# Side-chain changes at a nanobody interface

The starting design was a 117-residue nanobody directed at the bifunctional adenosylcobinamide kinase/adenosylcobinamide-phosphate guanylyltransferase of Metabacillus fastidiosus. Every structure and outcome here came from a model's prediction, not an experiment.

Target sequence: MHFVCGGAFQGKKKWVKSFYKLDDEQCRCFNGYSELVFPDLSSCNGIVIIEGIEMMIQSFGSVNARQEFRSILEQWMDWILSSVQNKLIIIGCEIGMGIVPLEKENRVWRDIVGWCYQDIAARASRVDKVWCGLAERLK

Starting design: EVQLVESGGGLVQPGGSLTLSCAASGFTFSSYNMAWYRQAPGKKRELVAFITINGSIFYMDSVKGRFTISRDNAKNSVYLQMNSLRAEDTAVYYCAAVSSRLGTQSWGQGTLVTVSS

Here is the predicted structure of the unmutated complex.
């Protein structure tokens, strides 16, 4: 699993496609700003890109969101292990940047997303931070 | 069978207001997050506003301070109050029912909002 993070408008998806030498037809892409549901990958094969993960995490709307997200991550990790052809790239926006404007009481949501990002990073084989179109490998 | 029926669209002048409604049936409404999306001609469908089962609310930057999402679980309805409308708000507006689990998102048929002088 490859986790790619950075602020809004940093070119994260473009960097991912360049890094893996992908065009639009060579991967299945899911976008949390287009649909808020976590994709079921069991019918997918090959390279999957999930962007806008911070929006999908917000769709839980509960104090147990971190634990529910860990369950999702376990299912996605099982999918990765089911075939050598399966690769998951998760793209997340950094806290308080590139996200829909939130009311002040949404500090709990910011913390939940941050904790979920730690859980993604702990399970990822590679982590990159992208800013200004350039990547810094963190893991 | 999930059904989402939007209403309240129409023609309005810039600076005007509209209230969109979405009536839901065929599922346990209080167990679903609800969203409004819009699609302008030749553009991709985009999220406008989102309200969770716990009442947490999210807006896109372009509509923050102008639009208000609300829900009424007793009436199985979600609303979008749109104020200070602009020409760039012209689109078909869609109601969506959103599960927090693995699955798919359900969509309404849409209601047209035209902002024109």
């Amino acid at each position: 699993m490859h986790f790619v993070c950075g602020g809004a408008f940093q070119g994260k998806k473009k960097w991912v496609k360049s890094f893996y030498k992908l065009d639009d037809e060579q991967c299945r892409c899911f976008n949390g700003y287009s649909e808020l549901v976590f994709p079921d990958l069991s019918s997918c094969n090959g390279i999957v890109i999930i962007e806008g993960i911070e929006m999908m995490i917000q769709s839980f709307g509960s104090v147990n969101a971190r634990q529910e997200f860990r369950s999702i991550l376990e299912q996605w990790m099982d999918w990765i292990l089911s075939s050598v052809q399966n690769k998951l790239i998760i793209i997340g926006c950094e806290i308080g940047m590139g996200i829909v404007p939130l009311e002040k009481e949404n500090r709990v949501w910011r913390d939940i997303v941050g904790w979920c990002y730690q859980d993604i990073a702990a399970r990822a084989s590679r982590v990159d931070k992208v800013w200004c179109g350039l990547a810094e490998r963190l893991k | 069978e999930v059904q989402l029926v939007e209403s309240g669209g129409g023609l309005v002048q810039p600076g005007g207001s509209l209230t969109l409604s979405c009536a839901a049936s065929g599922f346990t409404f209080s167990s679903y997050n609800m969203a409004w999306y819009r699609q302008a001609p030749g553009k991709k469908r985009e999220l406008v506003a989102f309200i969770t089962i716990n009442g947490s609310i999210f807006y896109m930057d372009s509509v923050k301070g102008r639009f208000t999402i609300s829900r009424d679980n007793a009436k199985n309805s979600v609303y979008l109050q749109m104020n200070s409308l602009r020409a760039e708000d012209t689109a078909v507006y869609y109601c969506a029912a959103v599960s927090s689990r693995l699955g798919t998102q359900s969509w309404g048929q849409g209601t047209l909002v035209t902002v024109s002088s």

Residues are numbered sequentially along each chain, without an antibody scheme. The binder sat across the target's Ser34 to Asp40 loop and the helix end around target Gln58 to Gly61. Of its three binding loops, CDR1 hydrogen-bonded through Asn33 to the backbone of target Ser59, CDR2 laid Phe50 and Phe58 against that helix, and CDR3 followed the target loop. Binder Leu47, Phe50 and Val98 clustered around target Leu36, while framework residues Tyr37 and Trp107 met target Ser34 and Glu35.

## 1. Thr104Met

The Thr104Met mutant, set against the starting design, was predicted to be a weaker binder. Binder Thr104 had only grazed target Val37, yet the mutant could not be placed reliably. So small a contact did not explain the loss, and threonine stayed.

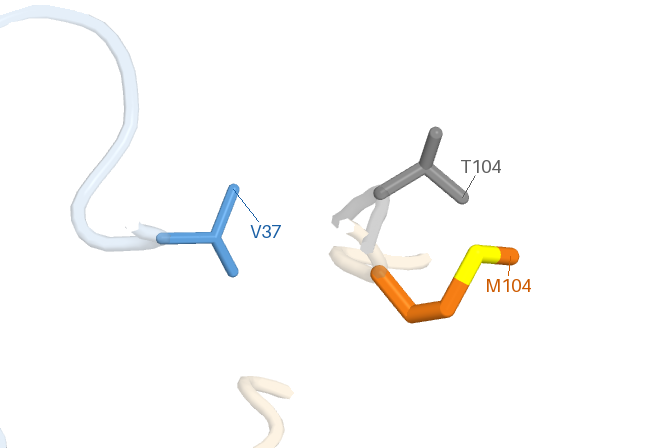
Thr104Met beside target Val37, with the old side chain gray, the new one orange and the target residue blue. The close-ups each come from a single predicted structure, whose polar contacts are dashed; the text counts only contacts that most of the models share.

## 2. Tyr59Phe

Of the running best and the Tyr59Phe mutant, neither was clearly the better predicted binder. Neither ring touched the target consistently, suggesting that the hydroxyl had little interface role. Binder Thr52 lost its packing against target Gly61 without evident cost. Tied mutants were not carried forward.

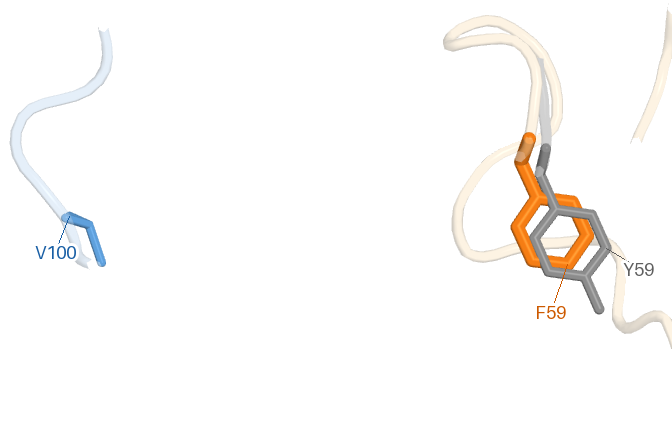
Tyr59Phe with target Val100.

## 3. Asn54Ser

Relative to the running best, Asn54Ser made the modelled interaction neither appreciably stronger nor weaker. In CDR2, serine gave up asparagine's packing against target Gly61 but kept the hydrogen bond to its backbone. A small polar group apparently sufficed, even though binder Leu102 also lost some packing.

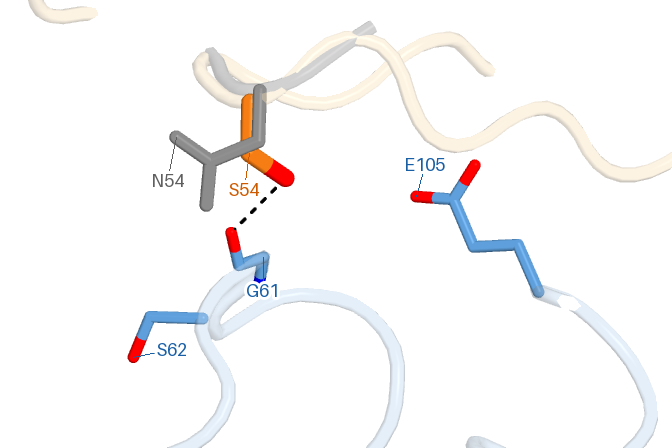
Asn54Ser with target Gly61, Ser62 and Glu105.

## 4. Phe58Ser

The model suggested that Phe58Ser left affinity far lower than that of the running best. The binder's ring had rested against target Gln58 and Trp109, and without it no dependable binding arrangement emerged. Serine was probably too small and polar to replace that broad surface.

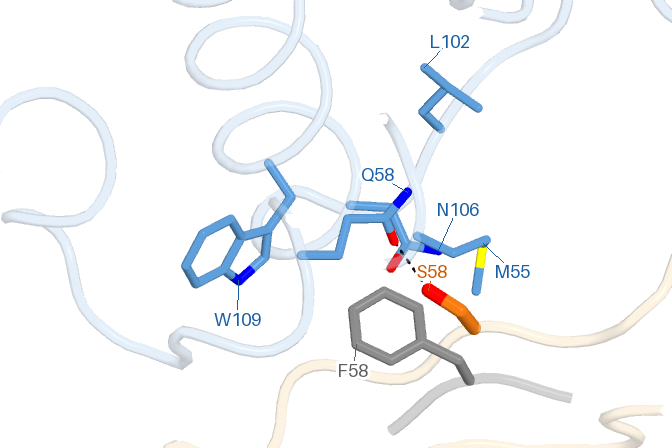
Phe58Ser with target Met55, Gln58 and Trp109.

## 5. Phe50Leu

Once Phe50Leu was introduced, the predicted interaction weakened sharply. Binder Phe50 had bridged target Leu36 in the loop and Gln58 and Ser59 in the helix, whereas the mutant's placement was uncertain. Leucine is also hydrophobic, so the ring's size and flat shape probably mattered. Both phenylalanines stayed.

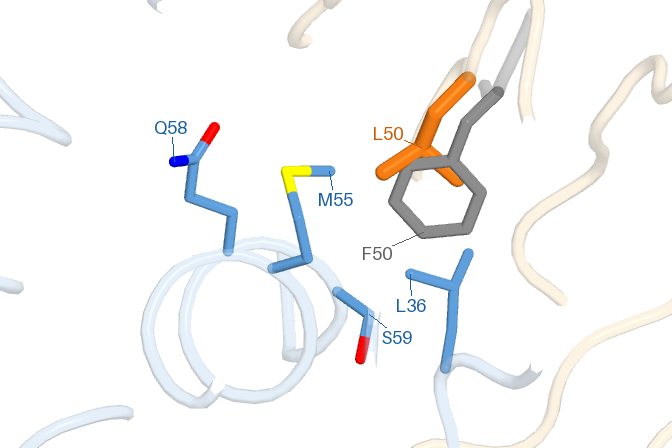
Phe50Leu with target Leu36, Met55, Gln58 and Ser59.

## 6. Asn54Ala

The Asn54Ala mutant, set against the running best, was computed to be a weaker binder. The model found no convincing fit for it. Unlike asparagine and serine, alanine has no side-chain group that could hydrogen-bond to the backbone of target Gly61, which may explain the difference.

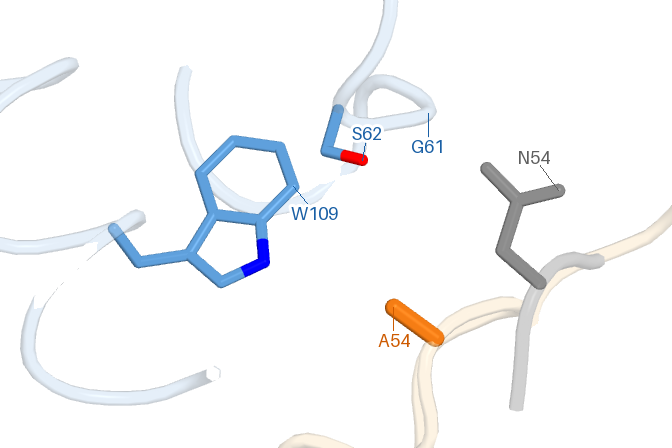
Asn54Ala with target Gly61, Ser62 and Trp109.

## 7. Ser100Gln

Of the running best and the Ser100Gln mutant, the better predicted binder was the mutant. This CDR3 serine had packed against target Phe60. Glutamine kept that contact and added a hydrogen bond to the same residue's backbone, plausibly because its amide reached farther. The mutant became the running best.

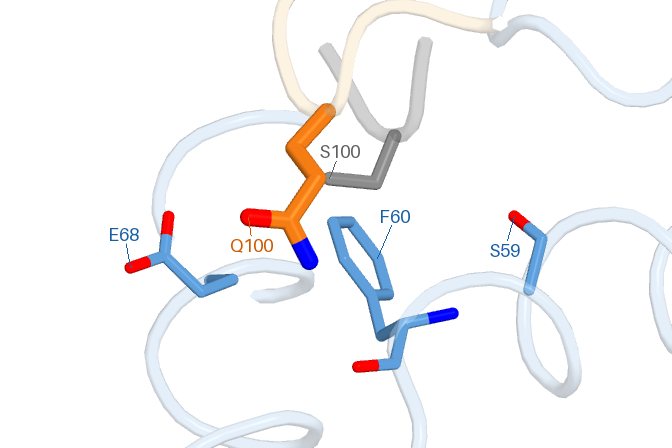
Ser100Gln with target Ser59, Phe60 and Glu68.

## 8. Ser99Trp

Relative to the new running best, Ser99Trp made the predicted interaction much weaker. Both side chains merely brushed target Val37, although binder Leu102 lost contact with target Gln75. The bulky ring may have disturbed CDR3, but the contacts alone did not account for so large a drop.

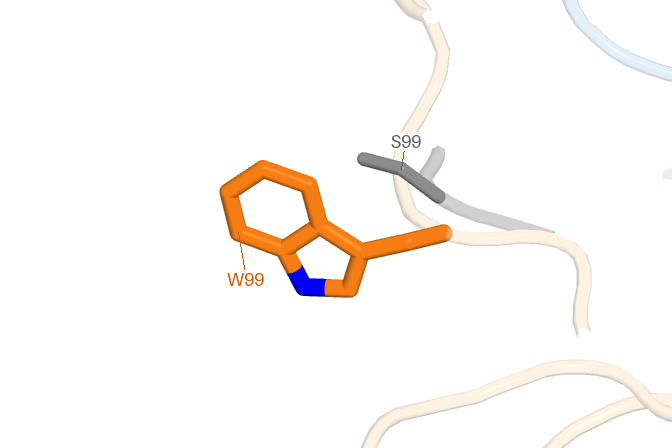
Ser99Trp, with no target residue near enough to be drawn.

## 9. Ser56Met

The model suggested that Ser56Met left affinity about where it was. This CDR2 position exchanged a faint contact with target Gly61 for packing against target Trp109, and binder Tyr37 gained a hydrogen bond to the backbone of target Ser34. The added contacts brought no clear benefit, so serine stayed.

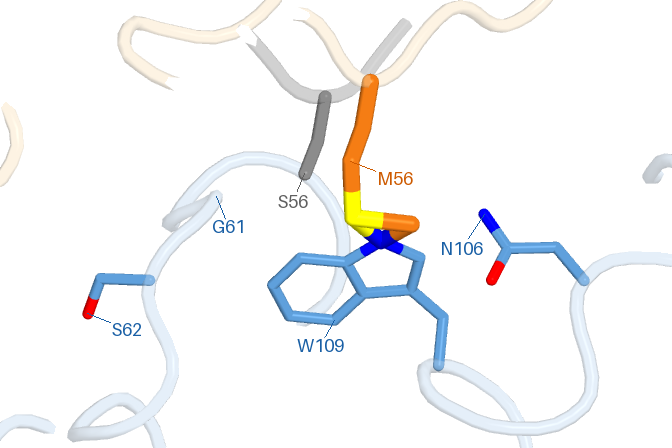
Ser56Met with target Gly61, Ser62, Asn106 and Trp109.

## 10. Asn54Trp

Once Asn54Trp was introduced, the modelled interaction weakened. In the running best, binder Asn54 now only skimmed target Val63. Tryptophan lay against target Gly61 and Ser62, and binder Phe50 gained contact with target Met55, so lost packing was not the explanation. Together with the serine and alanine mutants, this suggested a preference for small polar side chains.

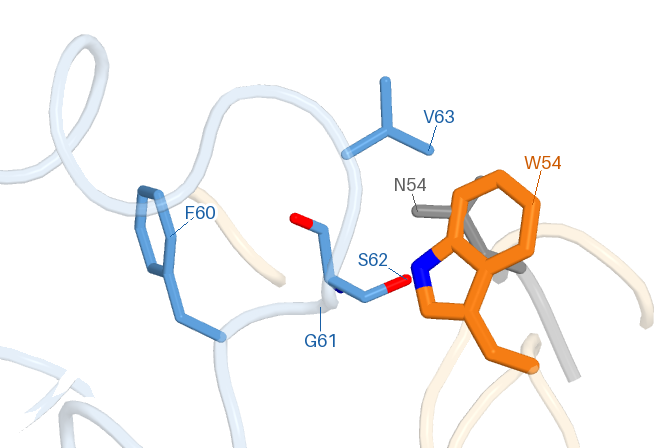
Asn54Trp with target Phe60, Gly61, Ser62 and Val63.

## 11. Leu102Lys

The Leu102Lys mutant, set against the running best, was predicted to be a roughly equivalent binder. Leucine had contacted target Phe38, Asp40, Ile72, Gln75 and Trp76, whereas lysine found no lasting partner. Other contacts were lost too, but new hydrogen bonds from binder Tyr37, Ser56 and Gln100 may have compensated. Leucine was retained, although its packing appeared dispensable.

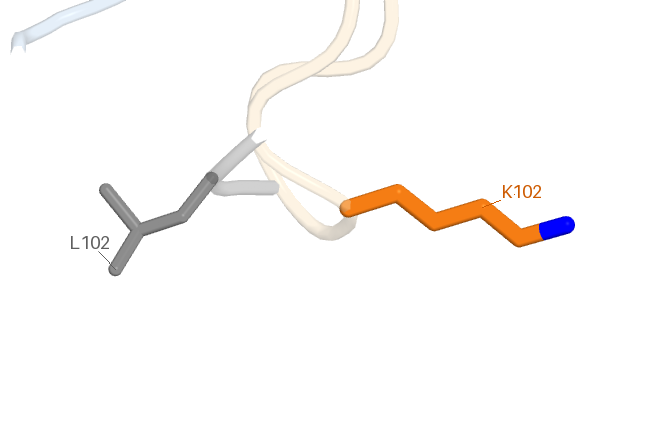
Leu102Lys, with the old binder overlaid on the new pose and no target residue near enough to be drawn.

## 12. Ala35Val

Between the running best and the Ala35Val mutant, predicted binding favored neither. The larger CDR1 side chain turned a glancing contact with target Leu36 into packing, but binder Leu47 lost its contact there. Binder Gln100 gained hydrogen bonds while binder Leu102 shed packing. Gains and losses may have cancelled, and alanine stayed.

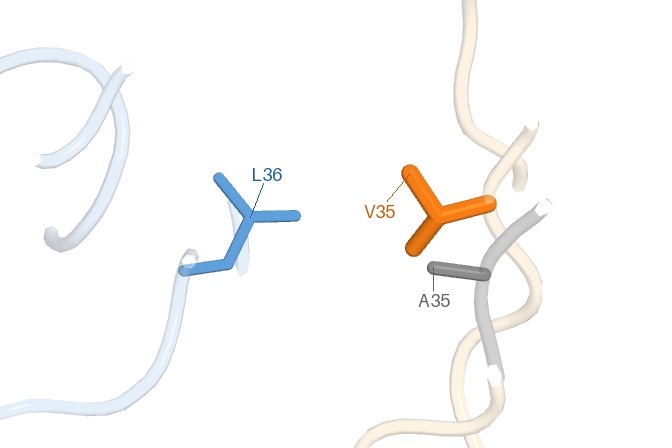
Ala35Val with target Leu36.

## 13. Gly103Tyr

Relative to the running best, Gly103Tyr made the computed interaction neither noticeably stronger nor weaker. This CDR3 glycine had shared a backbone-to-backbone hydrogen bond with target Phe38. Tyrosine instead packed against target Pro39 and Asp40 and hydrogen-bonded to target Gln75, while binder Leu102 lost part of its packing. It looked like an even trade.

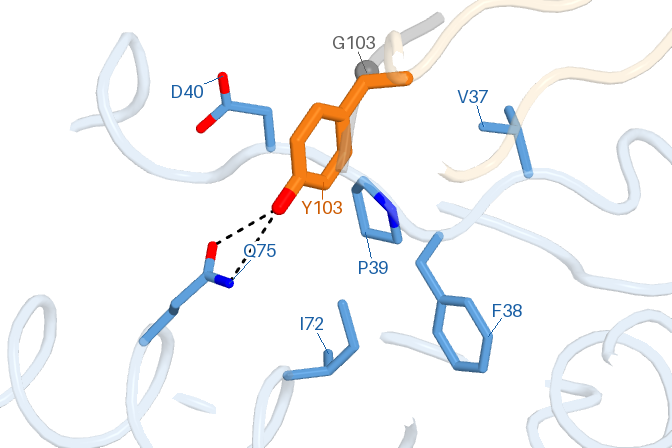
Gly103Tyr with target Phe38, Pro39, Asp40 and Gln75.

## 14. Gly103Ser

The model suggested that Gly103Ser left affinity essentially unchanged. Serine lacked glycine's backbone bond and only grazed target Val37, Phe38 and Asp40. Gains elsewhere, including binder Phe50 against target Met55 and binder Met60 against target Tyr33, may have offset this. The running best kept glycine.

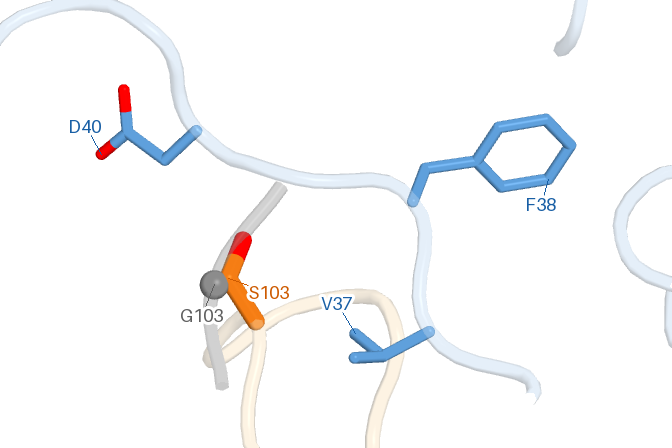
Gly103Ser with target Val37, Phe38 and Asp40.

## 15. Asn33Val

Once Asn33Val was introduced, the predicted interaction strengthened. Valine gave up the hydrogen bond to the backbone of target Ser59 and only lightly touched target Leu36 and Ser59, so the benefit may have been indirect. Binder Ser56 gained a hydrogen bond to target Glu105, binder Gln100 bonded to the backbone of target Leu36, and binder Met60 met target Tyr33. These contacts had also appeared in tied mutants, leaving the cause uncertain. Val33 joined Gln100 in the running best.

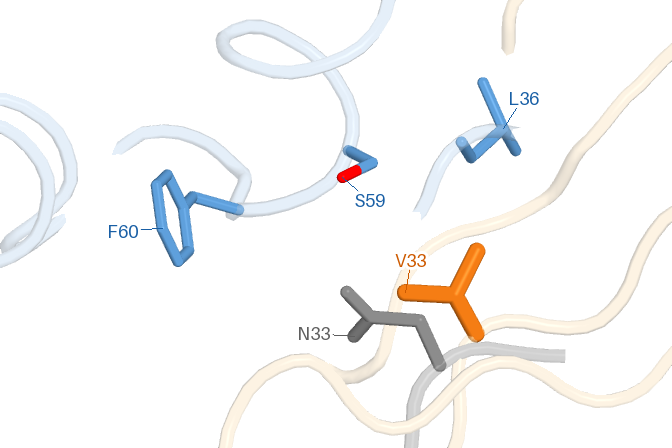
Asn33Val with target Leu36, Ser59 and Phe60.

## 16. Val98Met

The Val98Met mutant, set against that running best, was a weaker binder in the model. Valine had packed against target Leu36 and Val37, but methionine kept only Leu36. Although binder Leu102 regained packing, binder Gln100 lost its hydrogen bonds to the backbone of target Leu36 and Phe38. The longer side chain may have shifted CDR3, and valine stayed.

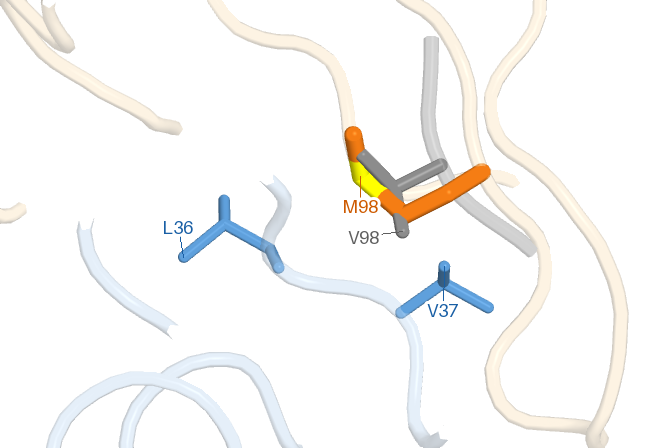
Val98Met with target Leu36 and Val37.

## 17. Gly103Met

Of the running best and the Gly103Met mutant, the mutant was expected to bind better. Glycine by now only brushed target Val37, whereas methionine packed against target Phe38 and Asp40. Binder Gln105 gained a hydrogen bond to the backbone of target Val37 and binder Trp107 met target Glu35, although CDR2 lost its bonds to target Glu105. A flexible nonpolar chain may have suited this spot better than tyrosine or serine, but those were tested before Asn33Val, so the comparison was imperfect. The change was kept.

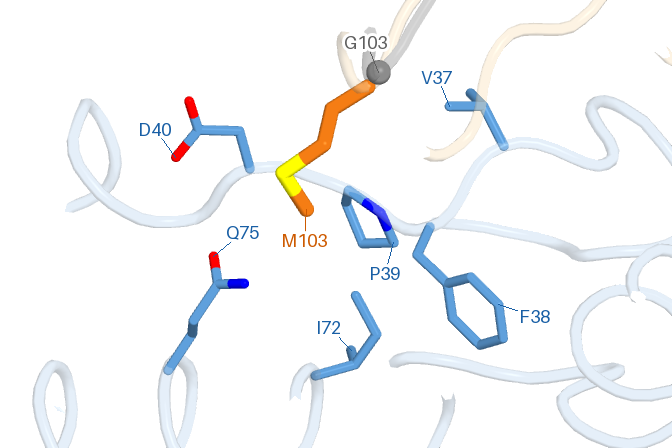
Gly103Met with target Val37, Phe38, Pro39 and Asp40.

## The final design

The best design overall combined Ser100Gln, Asn33Val and Gly103Met. It was predicted to bind far better than the start, with a confidently modelled interface.

Final sequence: EVQLVESGGGLVQPGGSLTLSCAASGFTFSSYVMAWYRQAPGKKRELVAFITINGSIFYMDSVKGRFTISRDNAKNSVYLQMNSLRAEDTAVYYCAAVSQRLMTQSWGQGTLVTVSS

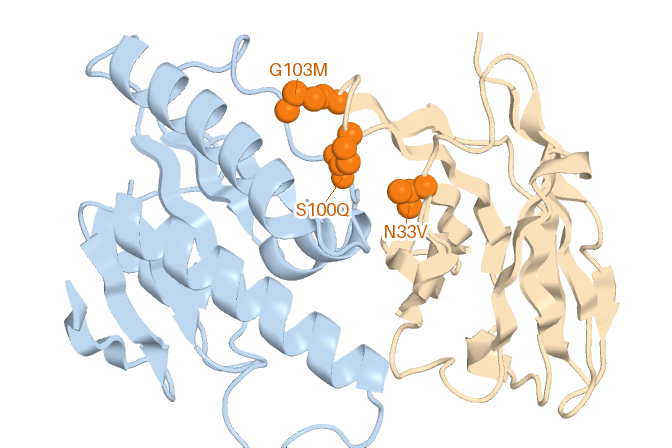
The whole final complex, with the target pale blue, the binder pale orange and side chains that differ from the start as orange spheres.

## What this target wants from a binder

The predictions favored aromatic rings at binder positions 50 and 58, against the target helix around Met55 and Gln58. Along the target loop, they favored compact valine at binder position 98, glutamine at 100 to reach the target backbone, and methionine at 103 against target Phe38 and Asp40. Binder Tyr37, Leu47, Gln105 and Trp107 also lined that loop but were never varied. Valine outperformed asparagine at binder position 33, while position 54 did best with a small polar residue.

The predictions argued against shrinking either phenylalanine, and against tryptophan at binder position 99, methionine at 98 or 104, and alanine or tryptophan at 54. Extra contact alone was a poor guide, since new packing at binder positions 35 and 56 left predicted affinity about the same.